The target is a bacterial UPF0758 domain-containing protein.

Target sequence: MSSEEEKVMEEWSHPGGKLLCLGPEACTNTELLAILIGTGYKGKSALDIAKELLYKYYSINGLMGQSLSEMAQIKGLKDVKLTRIAAAFELAKRIIKELEKE

Starting minibinder: SSAEEIMEELLEMLKSVDFIDEELKEEYVETVENILEKFKSSDDKEEKKEIAITFGILLVAAMAKAAEEAAEAQ

The predicted pose of the binder on its target:
Amino acid sequence: MSSEEEKVMEEWSHPGGKLLCLGPEACTNTELLAILIGTGYKGKSALDIAKELLYKYYSINGLMGQSLSEMAQIKGLKDVKLTRIAAAFELAKRIIKELEKE
Amino acid sequence: SSAEEIMEELLEMLKSVDFIDEELKEEYVETVENILEKFKSSDDKEEKKEIAITFGILLVAAMAKAAEEAAEAQ
Repeated sequence: MSSEEEKVMEEWSHPGGKLLCLGPEACTNTELLAILIGTGYKGKSALDIAKELLYKYYSINGLMGQSLSEMAQIKGLKDVKLTRIAAAFELAKRIIKELEKE
Repeated sequence: SSAEEIMEELLEMLKSVDFIDEELKEEYVETVENILEKFKSSDDKEEKKEIAITFGILLVAAMAKAAEEAAEAQ
């Protein structure tokens, strides 16, 4: 347990490793978004970009309500990254819509 | 439920995707299966909404990884 936590802390520099080792429930919303973003750019990691998104929109729910054109204003979010975020949120919205009918 | 049916259909779609790294595919599939099981076993609608968001993120991340593998093989 503590040995695995130390290994995961080293892999934490890449949120994908944390997700696969500890599972998604151990990941913050910032870390989950960083997985979708994948890579950053010079001087700014995918995790930093994810932090900026959540800072600007306050929550996943706030972010899910935003247009792609608004998110595109954040440096480092290219068409592929925005498409991944949009697709993930659309799938989530469809599941939630059916859940809300219950 | 209909929410579970959507998630099950998406899981089956992921299983049909070709990965070059078959071990990585199995890790993603297993993780998605566990998330679906957590969704089915939860009695808390707010928890289920959070699980649905995680499910969407993970599904797309897996598909993106498969696409990245295919692009690098070219």

All structures and binding effects described here are computed predictions, not measurements.

## Candidate 1

Q: Does S1G+E27W+G56L+L58A make the starting design a better binder?

A: No, it is predicted to be far worse. In the starting design, the binder's Ser1 hydrogen-bonds to the target's Glu102, Glu27 rests against the target's Leu20, and Leu58 meets the target's Leu19. The mutant has no reliable bound arrangement, so the cause is uncertain. Leucine may be too bulky for binder position 56, which faces the target's Ala88 and Leu91, while alanine at 58 removes hydrophobic surface. The starting sequence remains the working design.

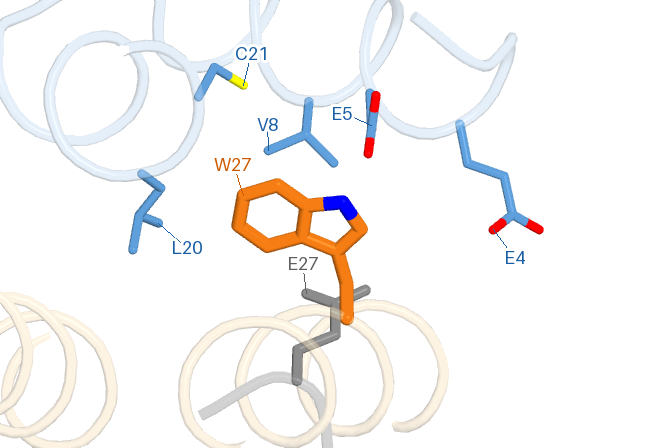
E27W near the target's Leu20 and Cys21, with the old side chain in gray, the new one in orange and target residues in blue. Each close-up shows one of several predicted models, with close polar atoms joined by dashes; a bond that most other predictions lack is treated as absent in the text.

## Candidate 2

Q: What does S2A+K45G+G56V+L58E do to affinity for the target?

A: It sharply reduces predicted affinity, and the model cannot place the binder with confidence. Binder position 56 again gains bulk, and position 58 now offers a charge where leucine met the target's Leu19. Burying a carboxylate is costly, so L58E is a plausible culprit, although K45G also removes a side chain that lay against the target's Leu99.

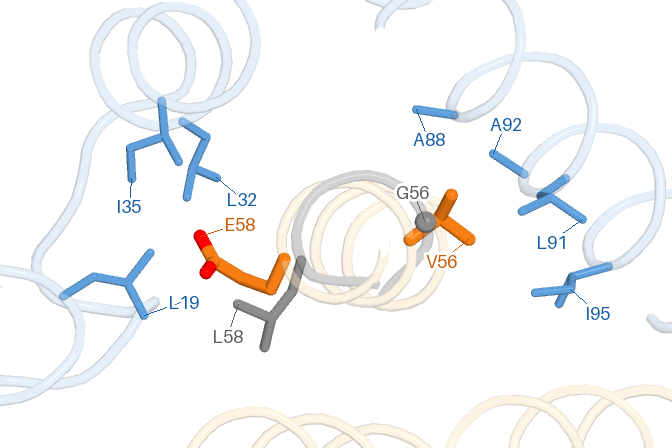
G56V and L58E among the target's Leu19, Leu32, Ala88 and Leu91.

## Candidate 3

Q: Is it correct to say that A3I+K38Y+K49V+F55V outperforms the working design in binding the target?

A: No, it is predicted to underperform badly, with no dependable docked structure. Valine cannot make the salt bridge between the binder's Lys49 and the target's Glu100, and it offers much less surface than the binder's Phe55 to the target's Ile95. Either loss could matter, but neither is tested alone.

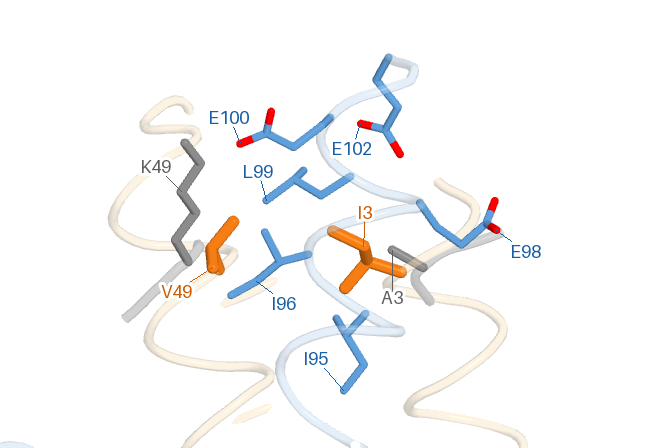
A3I and K49V, laid onto the working design's pose, near the target's Ile96, Glu98, Leu99 and Glu100.

## Candidate 4

Q: Does F39Y+K45S make the binder–target association less stable?

A: No, predicted stability is about the same. Tyrosine at binder position 39 only grazes the target's Ile95, which phenylalanine sat against. Serine at 45 hardly reaches the target's Leu99 and loses lysine's hydrogen bond to the target's Glu102 backbone. These contacts seem dispensable, but nothing is gained, so the working design is unchanged.

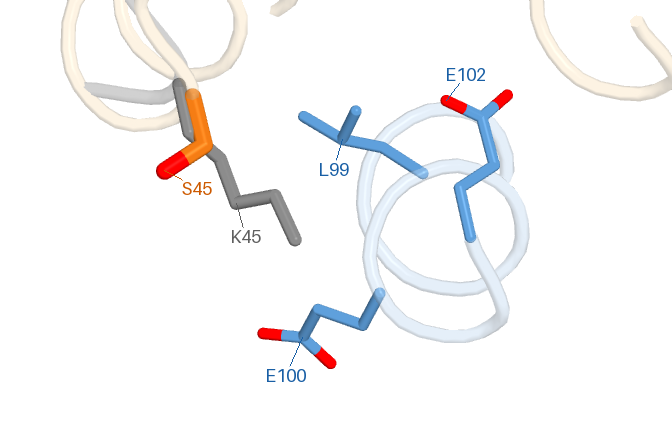
K45S beside the target's Leu99, Glu100 and Glu102.

## Candidate 5

Q: Would the binder bind better or worse after S2M+E5Q+I6M+I35L?

A: Neither; predicted binding is similar. The binder's Met2 keeps a contact with the target's Glu98, and Leu35 meets the target's Pro24 as isoleucine did. Binder position 5 makes no lasting contact either way. Met6 trades the target's Ile95 for Arg94 while staying against Glu98. The exchanges look roughly even, and none is kept.

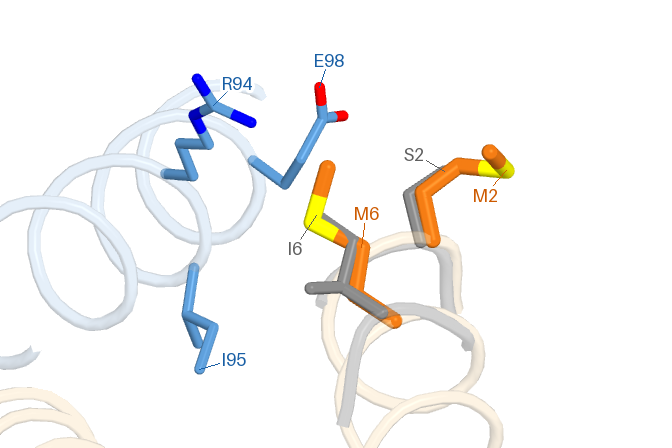
I6M and S2M alongside the target's Arg94, Ile95 and Glu98.

## Candidate 6

Q: What is the outlook for complex formation with M7F+L10V+A52V+A61L?

A: It is predicted to be strongly disfavored, and no trustworthy complex emerges. Three of the mutations enlarge binder side chains that already face the target: Met7 lies against its Ile95, Ala52 against its Ile95 and Ile96, and Ala61 just reaches its Ile35 and Leu36. Overcrowding is a reasonable guess, though it cannot be pinned on one site.

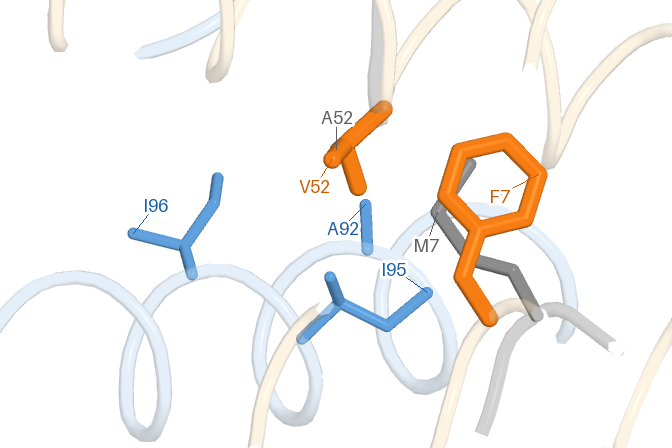
A52V and M7F around the target's Ala92, Ile95 and Ile96.

## Candidate 7

Q: Does T31V+G56A make this a better binder?

A: Yes, it is predicted to. In the binder's second helix, valine swaps threonine's hydroxyl for a methyl group, keeping contact with the target's Pro24 and adding Leu19. In the third helix, Gly56 only skimmed the target's Ala88 and Leu91, whereas alanine nestles against both and against Ala92.

Alanine also favors a helix more than glycine does. It may fill a gap too small for the leucine and valine tried earlier, though those came with changes at binder position 58. The two mutations share the credit, and this becomes the working design.

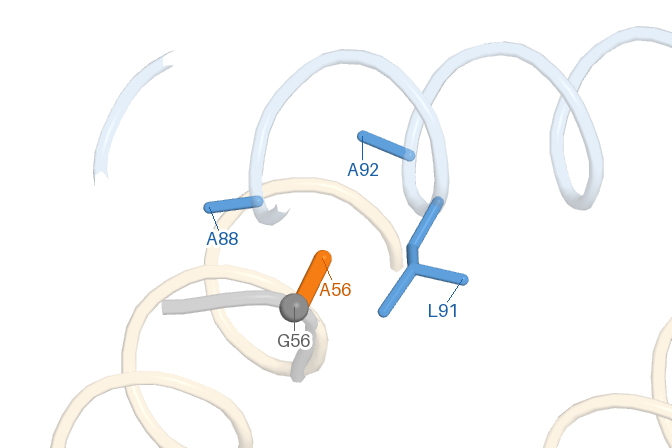
G56A facing the target's Ala88, Leu91 and Ala92.

## Candidate 8

Q: How does A52I+A64G affect affinity for the target?

A: It reduces predicted affinity. At binder position 52, alanine touches the target's Ile95, and isoleucine extends to Ala92, Ile96 and Leu99 as well. However, the binder's Ala56 loses the target's Leu91, and Gly64 keeps little of alanine's contact with the target's Arg84. The larger side chain may wedge the helices apart, or glycine may loosen the binder's helix. Extra contacts do not guarantee a better fit.

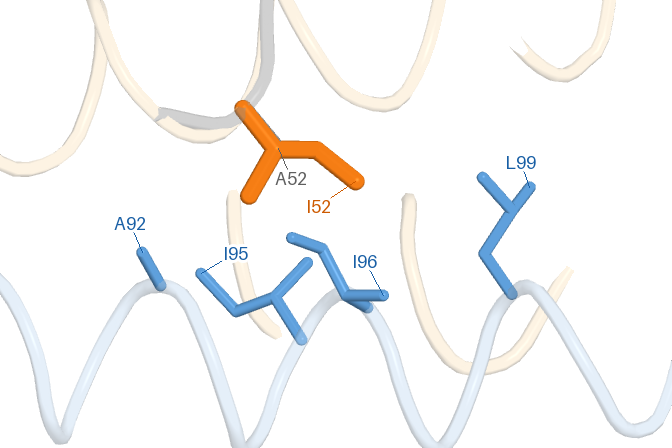
A52I among the target's Ala92, Ile95, Ile96 and Leu99.

## Candidate 9

Q: Is it fair to say that Y28F+F39Q+E50K+L58F outperforms the working design?

A: No, it underperforms in the prediction. The binder's Phe28 finds the target's Trp12, but Phe58 keeps only the target's Leu19, where leucine also reached Leu32. Gln39 largely withdraws from the target's Leu99, and Lys50 has no stable partner. The binder's Glu27 and Val31 also lose the target's Leu20 and Pro24, respectively. The new aromatic contact apparently cannot offset the lost packing.

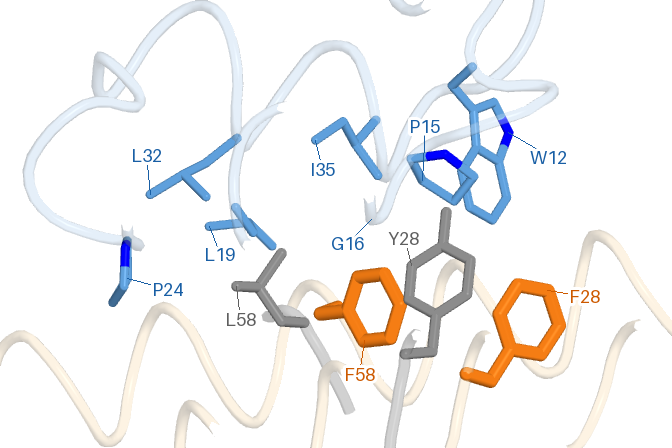
L58F and Y28F near the target's Trp12, Leu19, Pro24 and Leu32.

## Candidate 10

Q: Does A3P+I6M+L10S+E68D make the association less stable?

A: No, it is predicted to become more stable. The binder's Pro3 keeps alanine's contacts with the target's Glu98 and Leu99 and adds Glu102. Proline often suits the start of a helix, which is where it sits. Met6 again moves from the target's Ile95 to Arg94, and Asp68 preserves the salt bridge to the target's Arg84.

The contacts explain the gain only partly, since the binder's Ser10 nearly lets go of the target's Leu91 and its Glu4 now lies near the like-charged target Glu102. All four mutations enter the working design.

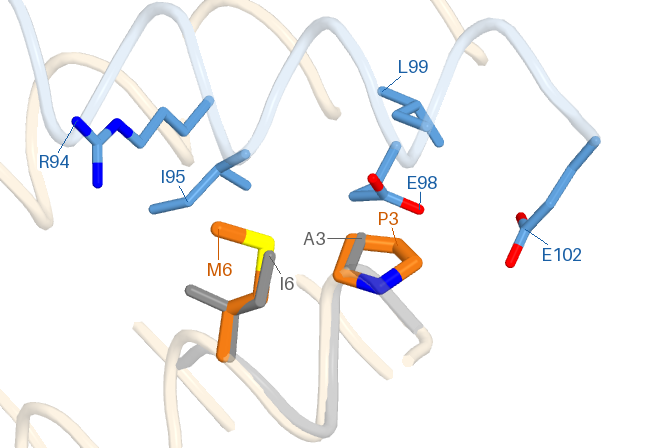
A3P and I6M along the target's Arg94, Glu98, Leu99 and Glu102.

## Candidate 11

Q: Would the binder bind better or worse after K49H+F55M?

A: Much worse, according to the prediction. The binder's His49 still touches the target's Ile96, but lysine's salt bridge to the target's Glu100 becomes a hydrogen bond, as suits a shorter, mostly neutral side chain. Met55 fails to hold phenylalanine's contact with the target's Ile95. Candidate 3 changed the same two positions and also fared badly, suggesting that at least one is important.

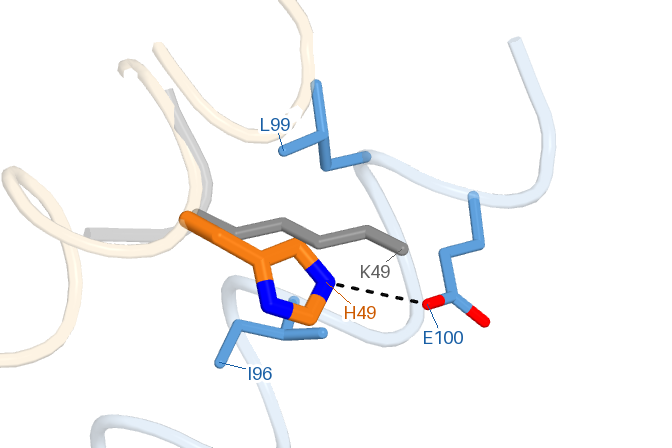
K49H beside the target's Ile96, Leu99 and Glu100.

## Candidate 12

Q: What should P3K+M6W+A52I+A67R do to complex formation?

A: They are predicted to disfavor it strongly, leaving the binder's position unresolved. Lysine replaces the compact proline beside the target's Glu98, Leu99 and Glu102, and tryptophan adds a large ring by the target's Arg94. The binder's Arg67 could also repel the target's Arg84. A52I was part of a smaller decline in candidate 8, so the other mutations probably contribute.

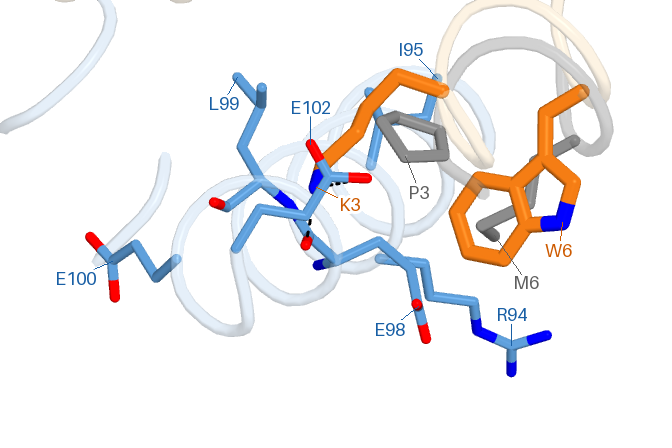
P3K and M6W near the target's Arg94, Glu98, Leu99 and Glu102.

## Candidate 13

Q: Does P3E+E27D+K45R+V60T make this a better binder?

A: No, the prediction is essentially unchanged. The binder's Arg45 adds a hydrogen bond to the target's Leu99 backbone, and Asp27 stays against the target's Leu20. Meanwhile, Glu3 puts negative charge near the target's Glu102. Thr60, similar in shape to valine but more polar, keeps the target's Leu36, Arg84 and Ala88 while losing Ala87. Small gains and losses may cancel, and the working design stays.

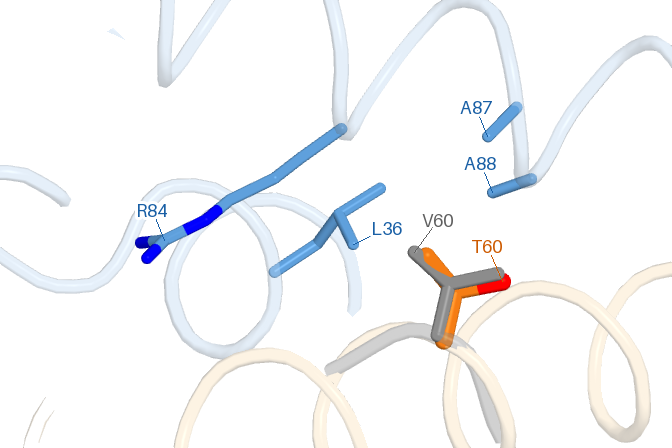
V60T among the target's Leu36, Arg84, Ala87 and Ala88.

## Candidate 14

Q: What does E4Y+K48R do to affinity?

A: It leaves predicted affinity about where it was. Tyr4 removes a binder charge near the target's Glu102, and Arg48 forms a salt bridge with that residue while still lying against the target's Leu99. Both look helpful, but the binder's Lys45 loses its hydrogen bond to the target's Glu102 backbone. Charge pairs at a chain end may be worth little when water competes for them. Neither mutation is kept.

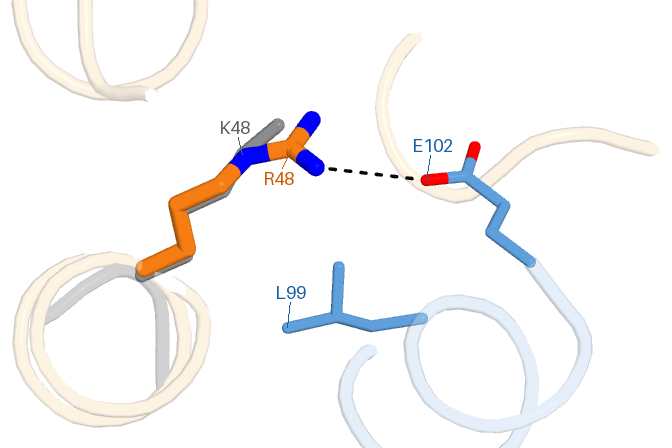
K48R next to the target's Leu99 and Glu102.

## Candidate 15

Q: Is it correct that E30L+A61L outperforms the working design?

A: No, it is predicted to fall far short. Binder position 30 has no persistent target contact before or after, which points suspicion at 61. Alanine there fits against the target's Ile35 and Leu36, but leucine retains only Ile35, and the nearby binder Leu58 loses the target's Leu32. As in candidate 6, leucine may be too large for this spot.

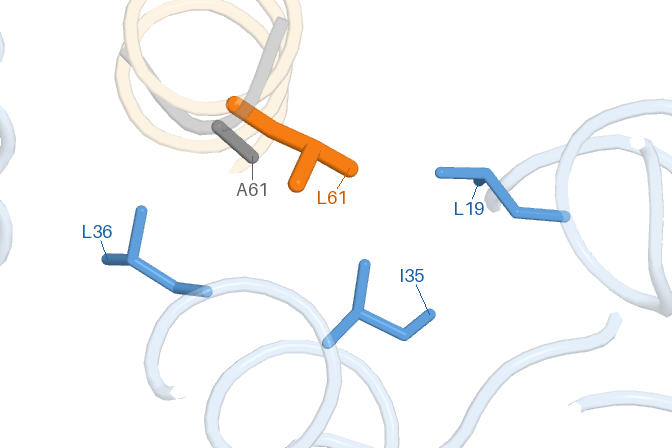
A61L near the target's Leu19, Ile35 and Leu36.

## Candidate 16

Q: Does K48R+F55I+A64V+A67G make the association less stable?

A: Yes, far less stable in the prediction, with no convincing binding mode. K48R was tolerated in candidate 14, so the others are likelier causes. The binder again loses the Phe55 ring that meets the target's Ile95. Valine may crowd the target's Arg84, and both valine and glycine are poorer helix formers than the alanines they replace.

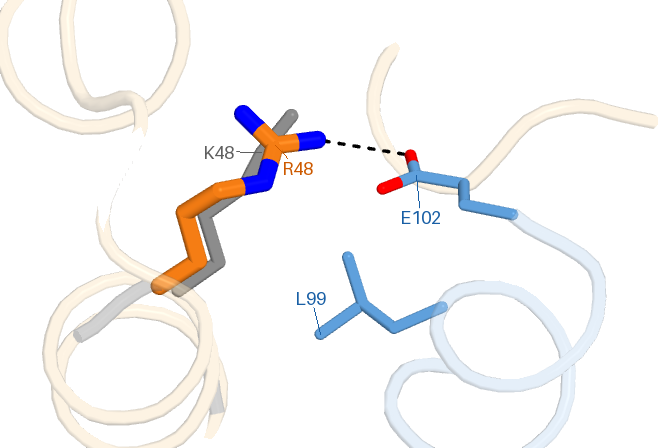
K48R with the target's Leu99 and Glu102.

## Candidate 17

Q: Would the binder bind better or worse after M6K+A52L?

A: Far worse, the prediction suggests, and the bound structure is uncertain. Lysine at binder position 6 could pair with the target's Glu98, but methionine there also touched the target's positively charged Arg94. Leucine at 52 adds bulk against the target's Ile95, and every candidate that enlarges this alanine does worse.

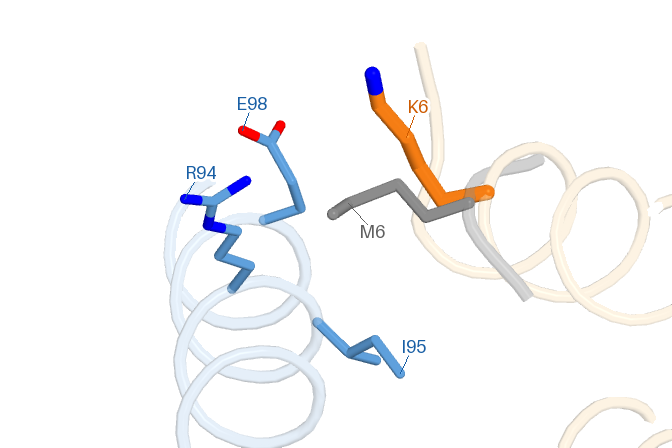
M6K, laid onto the working design's pose, beside the target's Arg94, Ile95 and Glu98.

## What the target wants

The best design is candidate 10, which carries A3P+I6M+L10S+T31V+G56A+E68D. It is predicted to bind far better than the starting design, and its interface is modelled with confidence.

Final sequence: SSPEEMMEESLEMLKSVDFIDEELKEEYVEVVENILEKFKSSDDKEEKKEIAITFAILLVAAMAKAADEAAEAQ

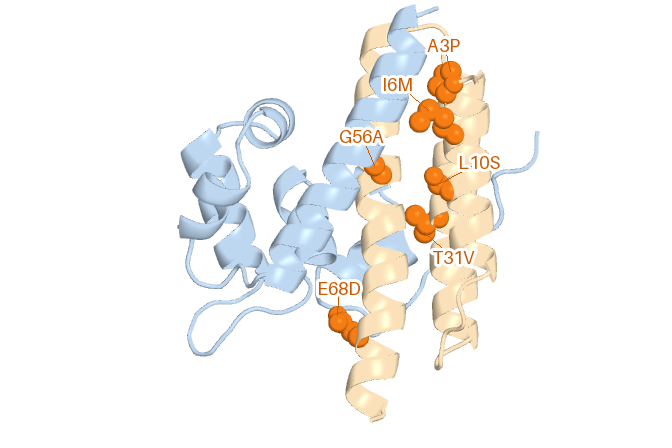
The final complex, with the target in pale blue, the binder in pale orange and the side chains that differ from the start as orange spheres.

The predictions favor a close, mostly hydrophobic fit along the binder's third helix. Because mutations came in groups, each preference is an inference. Alanine suits binder position 52 against the target's Ile95, 56 against its Leu91 and Ala92, 61 against its Ile35 and Leu36, and 64 against its Arg84. Larger hydrophobic residues lie between them: the binder's Phe55 on the target's Ile95, and Leu58 on the target's Leu19 and Leu32. The binder's Ile53 and Ile57, never varied, and Val60 complete this face.

Around that core, the predictions favor binder Val31 by the target's Pro24, and Pro3 and Met6 by the target's Glu98. The binder's Lys38, Lys49 and Asp68 form salt bridges with the target's Glu25, Glu100 and Arg84, respectively. Binder positions 45 and 48 tolerate some change, but extra polar contacts there bring no predicted gain.

The changes to avoid are those that recur in poorer predictions: anything larger than alanine at binder positions 52, 56 and 61, and replacement of the binder's Lys49, Phe55, Leu58 or Ala64.